User: The target is an RNA-binding protein from an unclassified Burkholderia, possibly just one domain of it.

Target sequence: MSDQTMPGVPGMVSIGRNTAMRLMIGNLPPDTSDEDLREFVNKYMPVEFASITHIDVEGEHPSVLLEVCGAEHVLLAEMQRRFHHLYWKGCELTAHVMLFSE

Starting antibody Fv, each chain numbered sequentially: VH: EVQLVQSGAEVKKPGESLKISCQSSGYTSTHFWIGWVRQMPGKGLEWMGIIFLGDSDTRYSPSFQGQVTISADKSISTAYLQWSSLKASDTAMYYCVRDDDDAGDDAYAYWGQGTLVTVSS VL: AIQLTQSPSSLSASVGDRVTITCRASQGIGDAFAWYQQKPGKAPKLLIYDVDTLESGVPSRFSGSGSGTDFTLTISSLQPEDFATYYCQQHFGGTATFGGGTKVEIK

A model of the two together, with the target as the first chain:
């Protein structure tokens, strides 16, 4: 965490980002689109996604990692409780709040 | 087609234990939630908690956490609500409930017939 | 926990009247919201889920609306069989809460 800059290099790197929280939803139907995800999630919570990252797209049970604009831990924890073991399009979903350092 | 059948009415004294049951039929999977709802005489509906039969993932209302035990026996598609020591204030109608698991909706489409529990000296 | 404030607690209306019942959540719940009808001596019955979607077999005179924290059940033309107590429910965050109920009495 040291503030190491080379002599003559302008600017200091500011550590202004906190730990990013994202929601992983797993065991999705194959070929789930971003539009499907937005419609489904917004049925329970009107949110805007900052990003959608698809994981194991070639697999039988793909996952997505969702970054929600302005989300706090309480909101994501409530989303986790809503989606974990929820049936959607014949699939029983998994849901977990994931912590990432940036 | 899904039906929830509850155990019969109970008359108990304070301090006694009790376990009431809710059996789901018309569906062979154990991948569904059963919830419990209390209705005290002349009062409204109170959500108590919910259990996933597949792995016994159990969630309680803060008002009922530590006051009752929700459990399941997935081999017979049955959920239970249990008291270790009944109080007179436990006198109520108890409903078990289940959602329609194909729509992604946790509203309770299916209700048991209710189990009346009377706790009096 | 999310609190639901239902109003009015009771009302009286005539057959044919338009009836409106409101429910306010203590925080935003998206569309994780349902309405139930309970007649004396019977288990509650689901009427509306996802704020505005009628359950199968529910007459079209029932409708739901709202968003965020403010939700409304409307009966467009009250019938004698609509004499009941109505409950709202939120199910946001994997747990649920019911409103206090609204008893609808026919004059």

Model: All structures and binding changes here are predicted, not measured.

User: The first round is light-chain F92→L, in CDR-L3. The starting model is too uncertain to assign F92 any contacts. How would you characterise the impact on the bound state?

Model: It is predicted to be destabilised. The variant has no reliable pose either, so contacts cannot explain why.

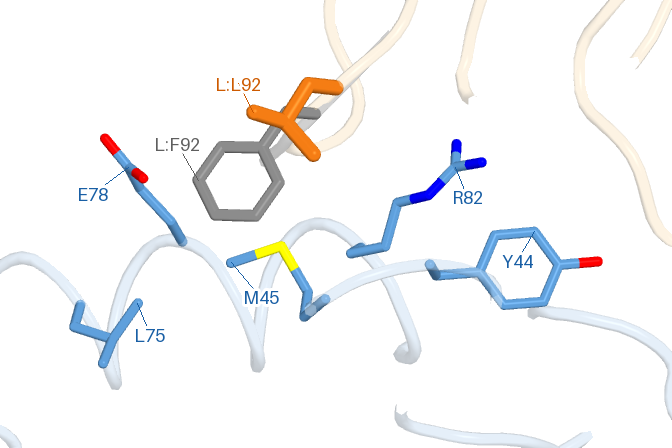
Light-chain F92→L near target Y44 and R82, with the old side chain gray, the new one orange and target residues blue. These views use one predicted model apiece and draw its polar contacts as dashes; the text goes by what most predictions agree on, which may be fewer bonds.

User: Does heavy-chain F52→Y, in CDR-H2 and also without known contacts, cost us any binding?

Model: Yes, predicted binding falls. Docking remains uncertain, leaving the added hydroxyl's role unclear.

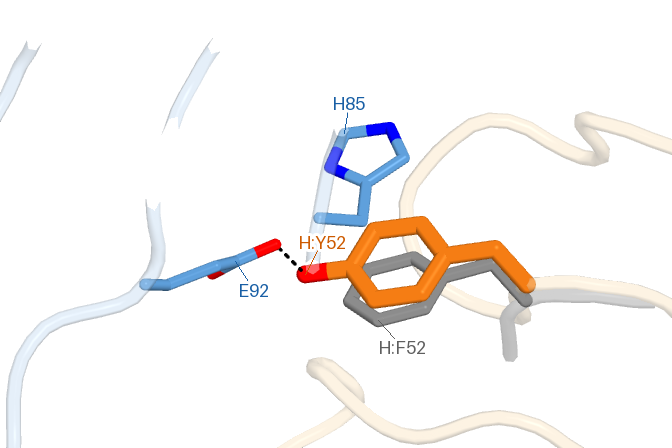
Heavy-chain F52→Y with target H85 and E92.

User: Where does heavy-chain D105→P + light-chain G94→H land relative to the starting design? Neither CDR3 position has assignable contacts.

Model: Above it in predicted binding, so this becomes the reference. A credible pose appears: P105 rests against target L86, while H94 touches L86 and hydrogen-bonds to the target backbone at R82 and H84. Proline may stiffen its loop and histidine may anchor the target, but their contributions cannot be separated.

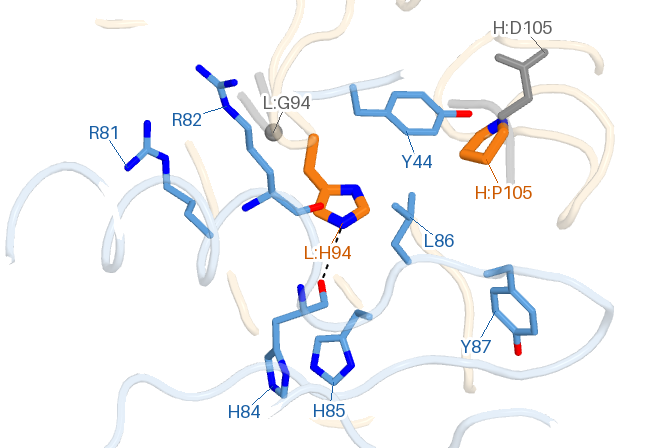
Heavy-chain D105→P + light-chain G94→H with target R82, H84 and L86.

User: Heavy-chain D102, in CDR-H3, hydrogen-bonds to the backbone of target G90. Which way does affinity move with D102→V?

Model: Downward, the model says. Valine keeps no lasting target contact, probably because its side chain cannot accept a hydrogen bond.

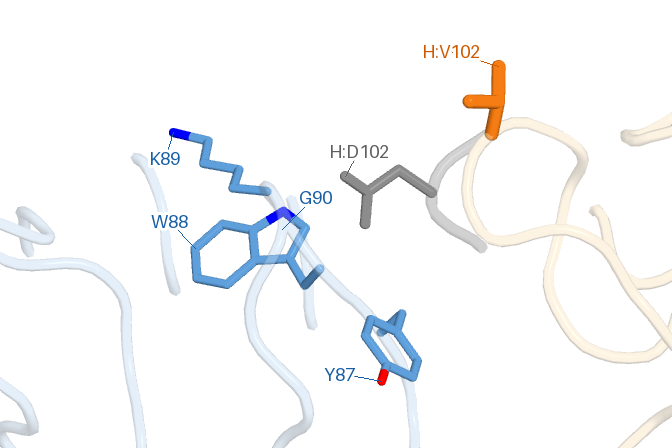
Heavy-chain D102→V with target Y87 through G90.

User: How does heavy-chain D102→E, at that same G90 contact, affect the bound state?

Model: Its computed stability is about the same, and the reference keeps D102. Glutamate preserves the hydrogen bond, suggesting that a longer acid can serve here.

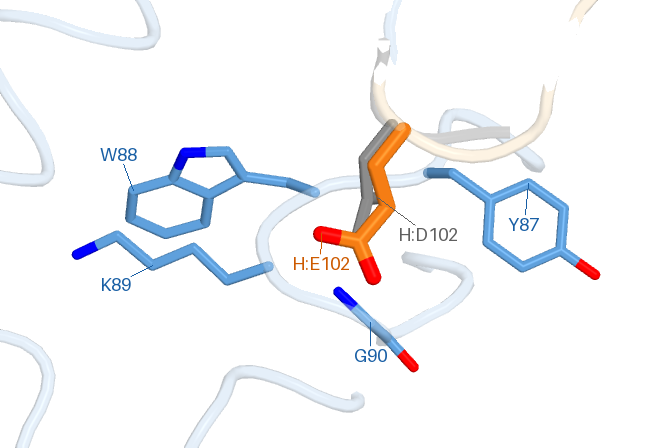
Heavy-chain D102→E with target Y87 through G90.

User: Light-chain D50 forms a salt bridge with target K43, and H94 holds target R82, H84 and L86. Is there a cost to light-chain D50→A + H94→Y?

Model: Yes, a large predicted one, and the pose becomes unreliable. Removing the charge or replacing the imidazole with a bigger ring could each be responsible.

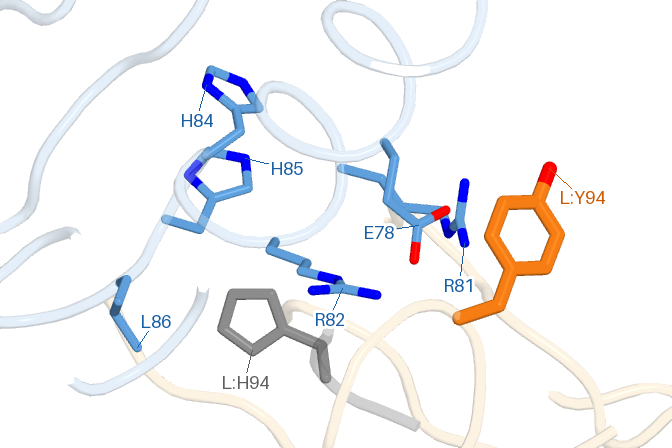
Light-chain H94→Y, one of the two substitutions, with target R82, H84 and L86.

User: Light-chain F92 now lies against target Y44 and R82. Where does F92→L land on this reference?

Model: Above it in the predictions, and it is carried forward. Leucine keeps both contacts, light-chain A32 meets target Y44, and heavy-chain D102 gains a hydrogen bond to the backbone of target K89. The smaller side chain may let the surfaces settle together. This substitution hurt in the first round, so its effect depends on the background.

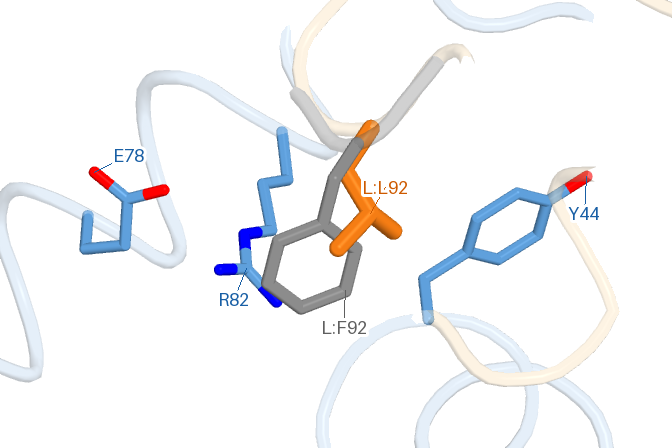
Light-chain F92→L with target Y44, E78 and R82.

User: Light-chain A32, in CDR-L1, touches target Y44. Where does A32→L take affinity?

Model: Upward, as modelled, giving a new reference. Leucine probably covers more of the tyrosine ring. Light-chain D31 gains a salt bridge to target K43 and a hydrogen bond to Y44, and light-chain T95 bonds to target R81. Meanwhile, heavy-chain W33 and D102 lose their hydrogen bonds to the target backbone.

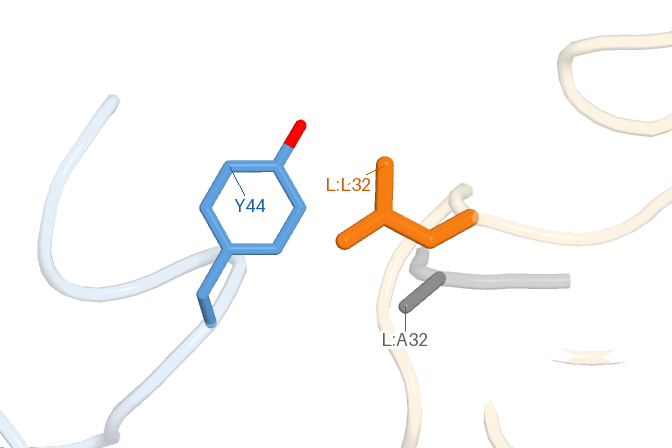
Light-chain A32→L with target Y44.

User: Heavy-chain R59, in CDR-H2, hydrogen-bonds to the backbone of target R81, close to that residue's own positive charge. What does R59→Q do to the bound state?

Model: It is predicted to be strongly destabilised, although glutamine keeps the bond and removes the like charge. Heavy-chain P105 regains target L86, but light-chain D31 loses its bonds to target K43 and Y44, and light-chain G93 its bond to R81. Arginine may help position the whole interface.

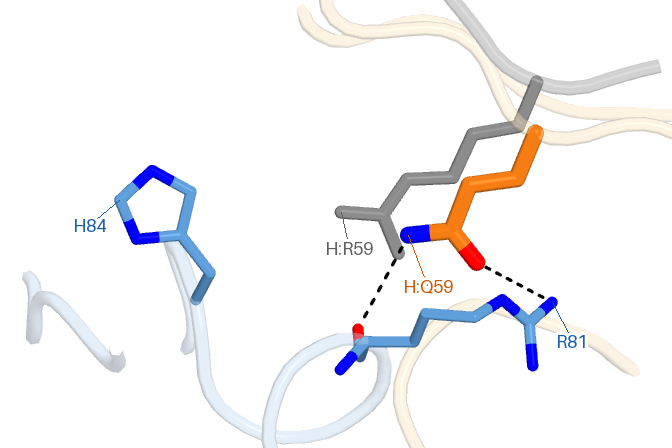
Heavy-chain R59→Q with target R81 and H84.

User: Heavy-chain D102 now sits against target Y87. Does D102→G cost anything?

Model: Yes, much of the predicted binding. Glycine makes no steady contact, and hydrogen bonds vanish from light-chain D31 to target Y44 and from light-chain G93 and T95 to target R81. A floppier CDR-H3 may unsettle its neighbours.

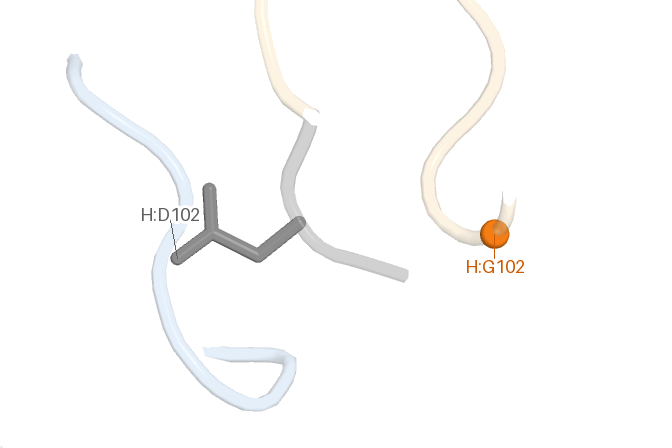
Heavy-chain D102→G, with no target residue near enough to draw.

User: Light-chain D31 bonds to target K43 and Y44, while L92 contacts target Y44 and R82. Where does light-chain D31→N + L92→V land?

Model: Far below the reference in predicted binding. The pose moves, N31 only grazes K43, V92 retains just R82, and light-chain G93 and T95 release target R81. Lost charge and shorter reach are both plausible causes.

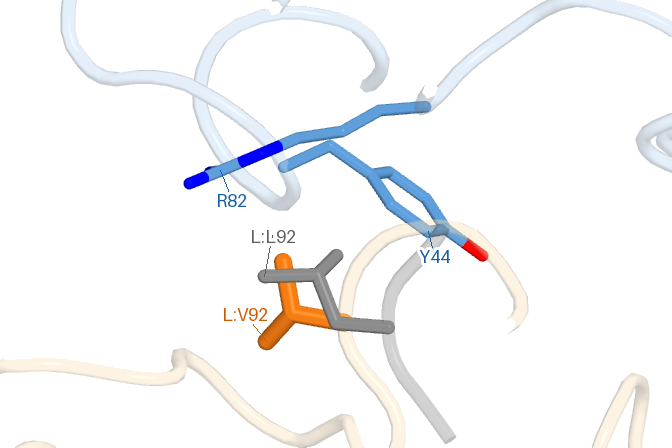
Light-chain L92→V, one of the two substitutions, with target Y44 and R82.

User: Heavy-chain D102 contacts target Y87; light-chain H94 bonds to the target's H84 backbone and touches L86. Which way does affinity go with D102→E + H94→F?

Model: Sharply downward in the model, with no dependable pose. Glutamate was tolerated earlier, which casts suspicion on phenylalanine, whose ring cannot replace histidine's hydrogen bond. The background has changed, though, so that remains an inference.

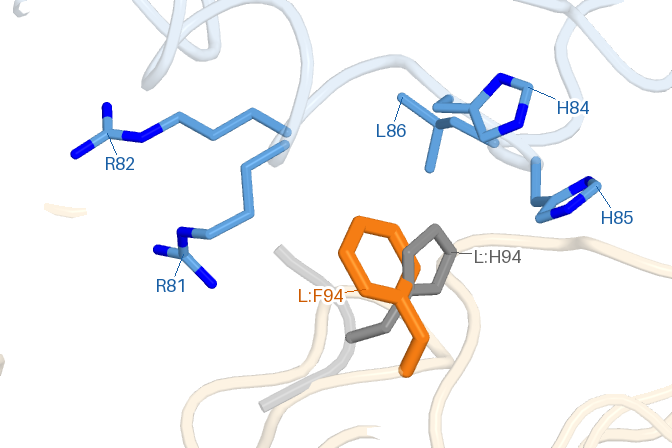
Light-chain H94→F, one of the two substitutions, with target H84, H85 and L86.

User: Heavy-chain D55, in CDR-H2, hydrogen-bonds to target H85. How does the bound state respond to D55→N?

Model: It is greatly destabilised in the prediction, and docking becomes uncertain. Asparagine is nearly the same size, so the histidine seems to prefer a charged acceptor.

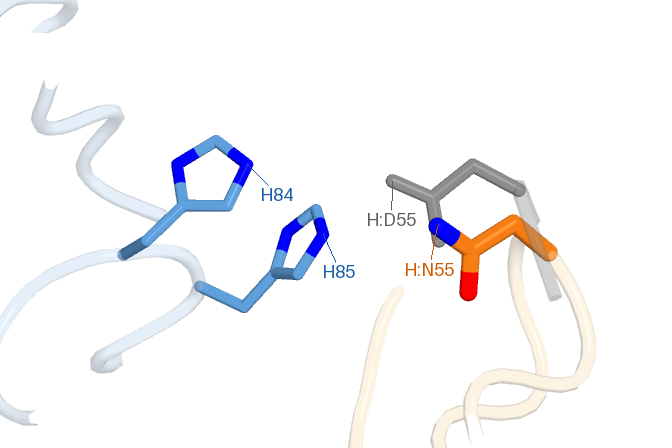
Heavy-chain D55→N with target H84 and H85.

User: Back at heavy-chain D102, against target Y87, do we pay anything for D102→K?

Model: Yes, predicted binding weakens. Lysine finds no stable partner, although heavy-chain P105 picks up target L86. Together with valine, glycine and glutamate, this suggests a preference for an acid.

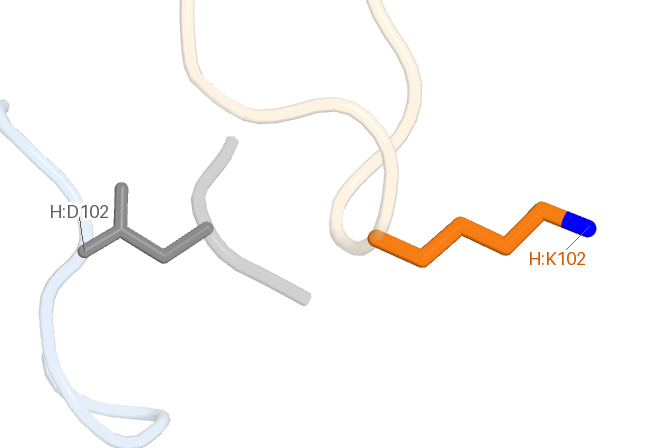
Heavy-chain D102→K, with no target residue in drawing range.

User: Heavy-chain F52 lies against target H85 and E92. Where does F52→P stand against the reference?

Model: Far below it, by prediction, and without a trustworthy pose. Proline removes the aromatic surface and may also distort CDR-H2.

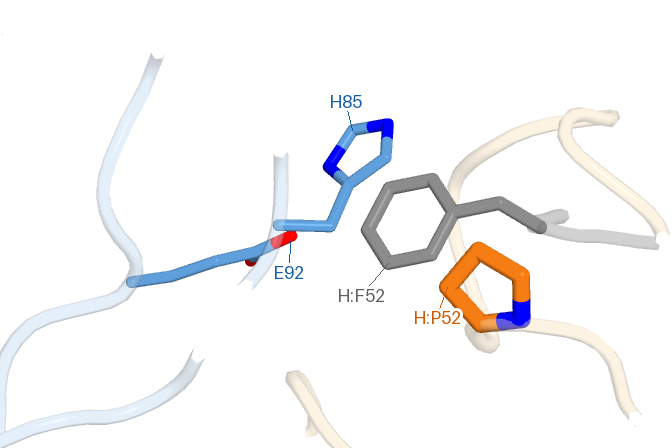
Heavy-chain F52→P with target H85 and E92.

User: Heavy-chain R59 still bonds to the backbone of the like-charged target R81. Which direction does affinity take with R59→D?

Model: Predicted affinity drops steeply, and no reliable pose remains. An opposite charge looks attractive, but this result and glutamine's suggest that arginine's reach and shape matter more.

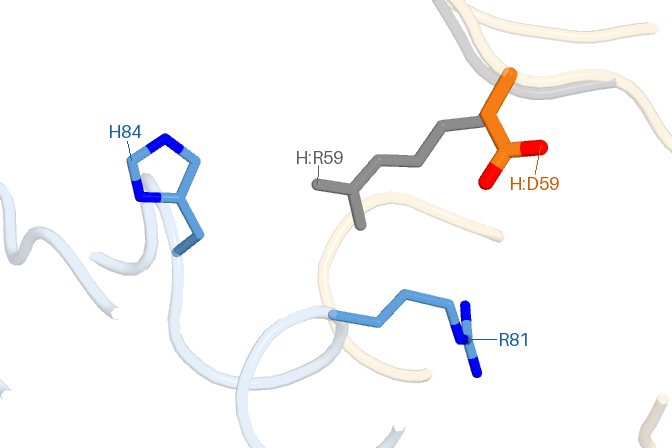
Heavy-chain R59→D with target R81 and H84.

User: Light-chain G30, in CDR-L1, only brushes target K43 and Y44. What is the impact of G30→S on the bound state?

Model: It is predicted to be stabilised, and the substitution is kept. Serine nestles against K43 and hydrogen-bonds to its backbone, probably anchoring the loop. Light-chain L32 also reaches K43, heavy-chain W33 regains its bond to target H85, and heavy-chain D55 packs against that histidine. These gains apparently outweigh losing the bonds from light-chain D31 to K43 and Y44 and from light-chain G93 to target R81.

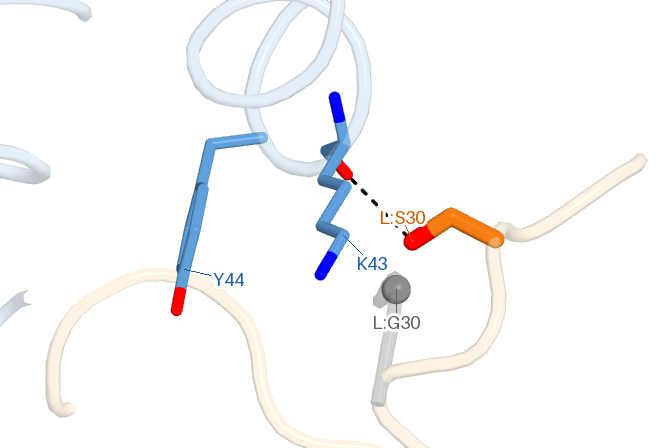
Light-chain G30→S with target K43 and Y44.

User: Which design is best overall?

Model: This latest reference, predicted to bind far better than the start and with a confidently modelled interface. It carries heavy-chain D105→P and light-chain G30→S + A32→L + F92→L + G94→H.

Final sequence: VH: EVQLVQSGAEVKKPGESLKISCQSSGYTSTHFWIGWVRQMPGKGLEWMGIIFLGDSDTRYSPSFQGQVTISADKSISTAYLQWSSLKASDTAMYYCVRDDDDAGPDAYAYWGQGTLVTVSS VL: AIQLTQSPSSLSASVGDRVTITCRASQGISDLFAWYQQKPGKAPKLLIYDVDTLESGVPSRFSGSGSGTDFTLTISSLQPEDFATYYCQQHLGHTATFGGGTKVEIK

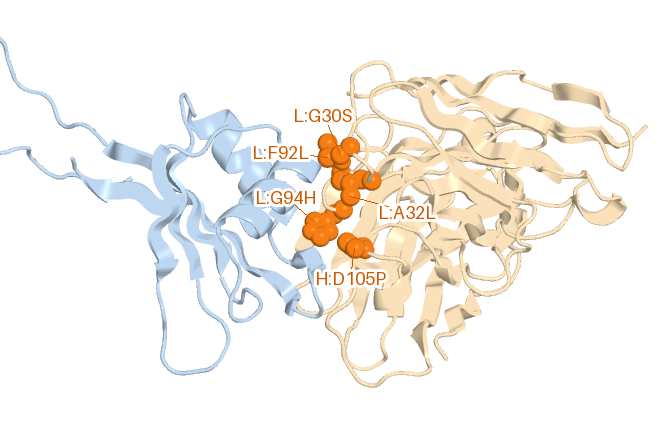
The final complex, with the target pale blue, the binder pale orange and substituted side chains as orange spheres.

User: What does this target want from a binder?

Model: Around the target's helical K43, Y44 and R82, the predictions favor leucines at light-chain 32 and 92, with a small hydrogen-bonding serine at 30. For target H84 through L86, they favor light-chain H94, which combines a backbone bond with packing, alongside heavy-chain P105, though those two were only introduced together.

On the heavy chain, they favor aromatic F52 and acidic D55 at target H85, arginine at 59 for the target's R81 backbone, and an acid at 102, although it has no final contact. Heavy-chain H31, W33 and D57 also meet the target's strands but were never varied.

The predictions argue against neutralising heavy-chain D55, replacing R59 merely to relieve a like charge, or putting tyrosine or proline at heavy-chain 52. Larger aromatics at light-chain 94 and valine at light-chain 92 also look risky, though each was tested only in a pair.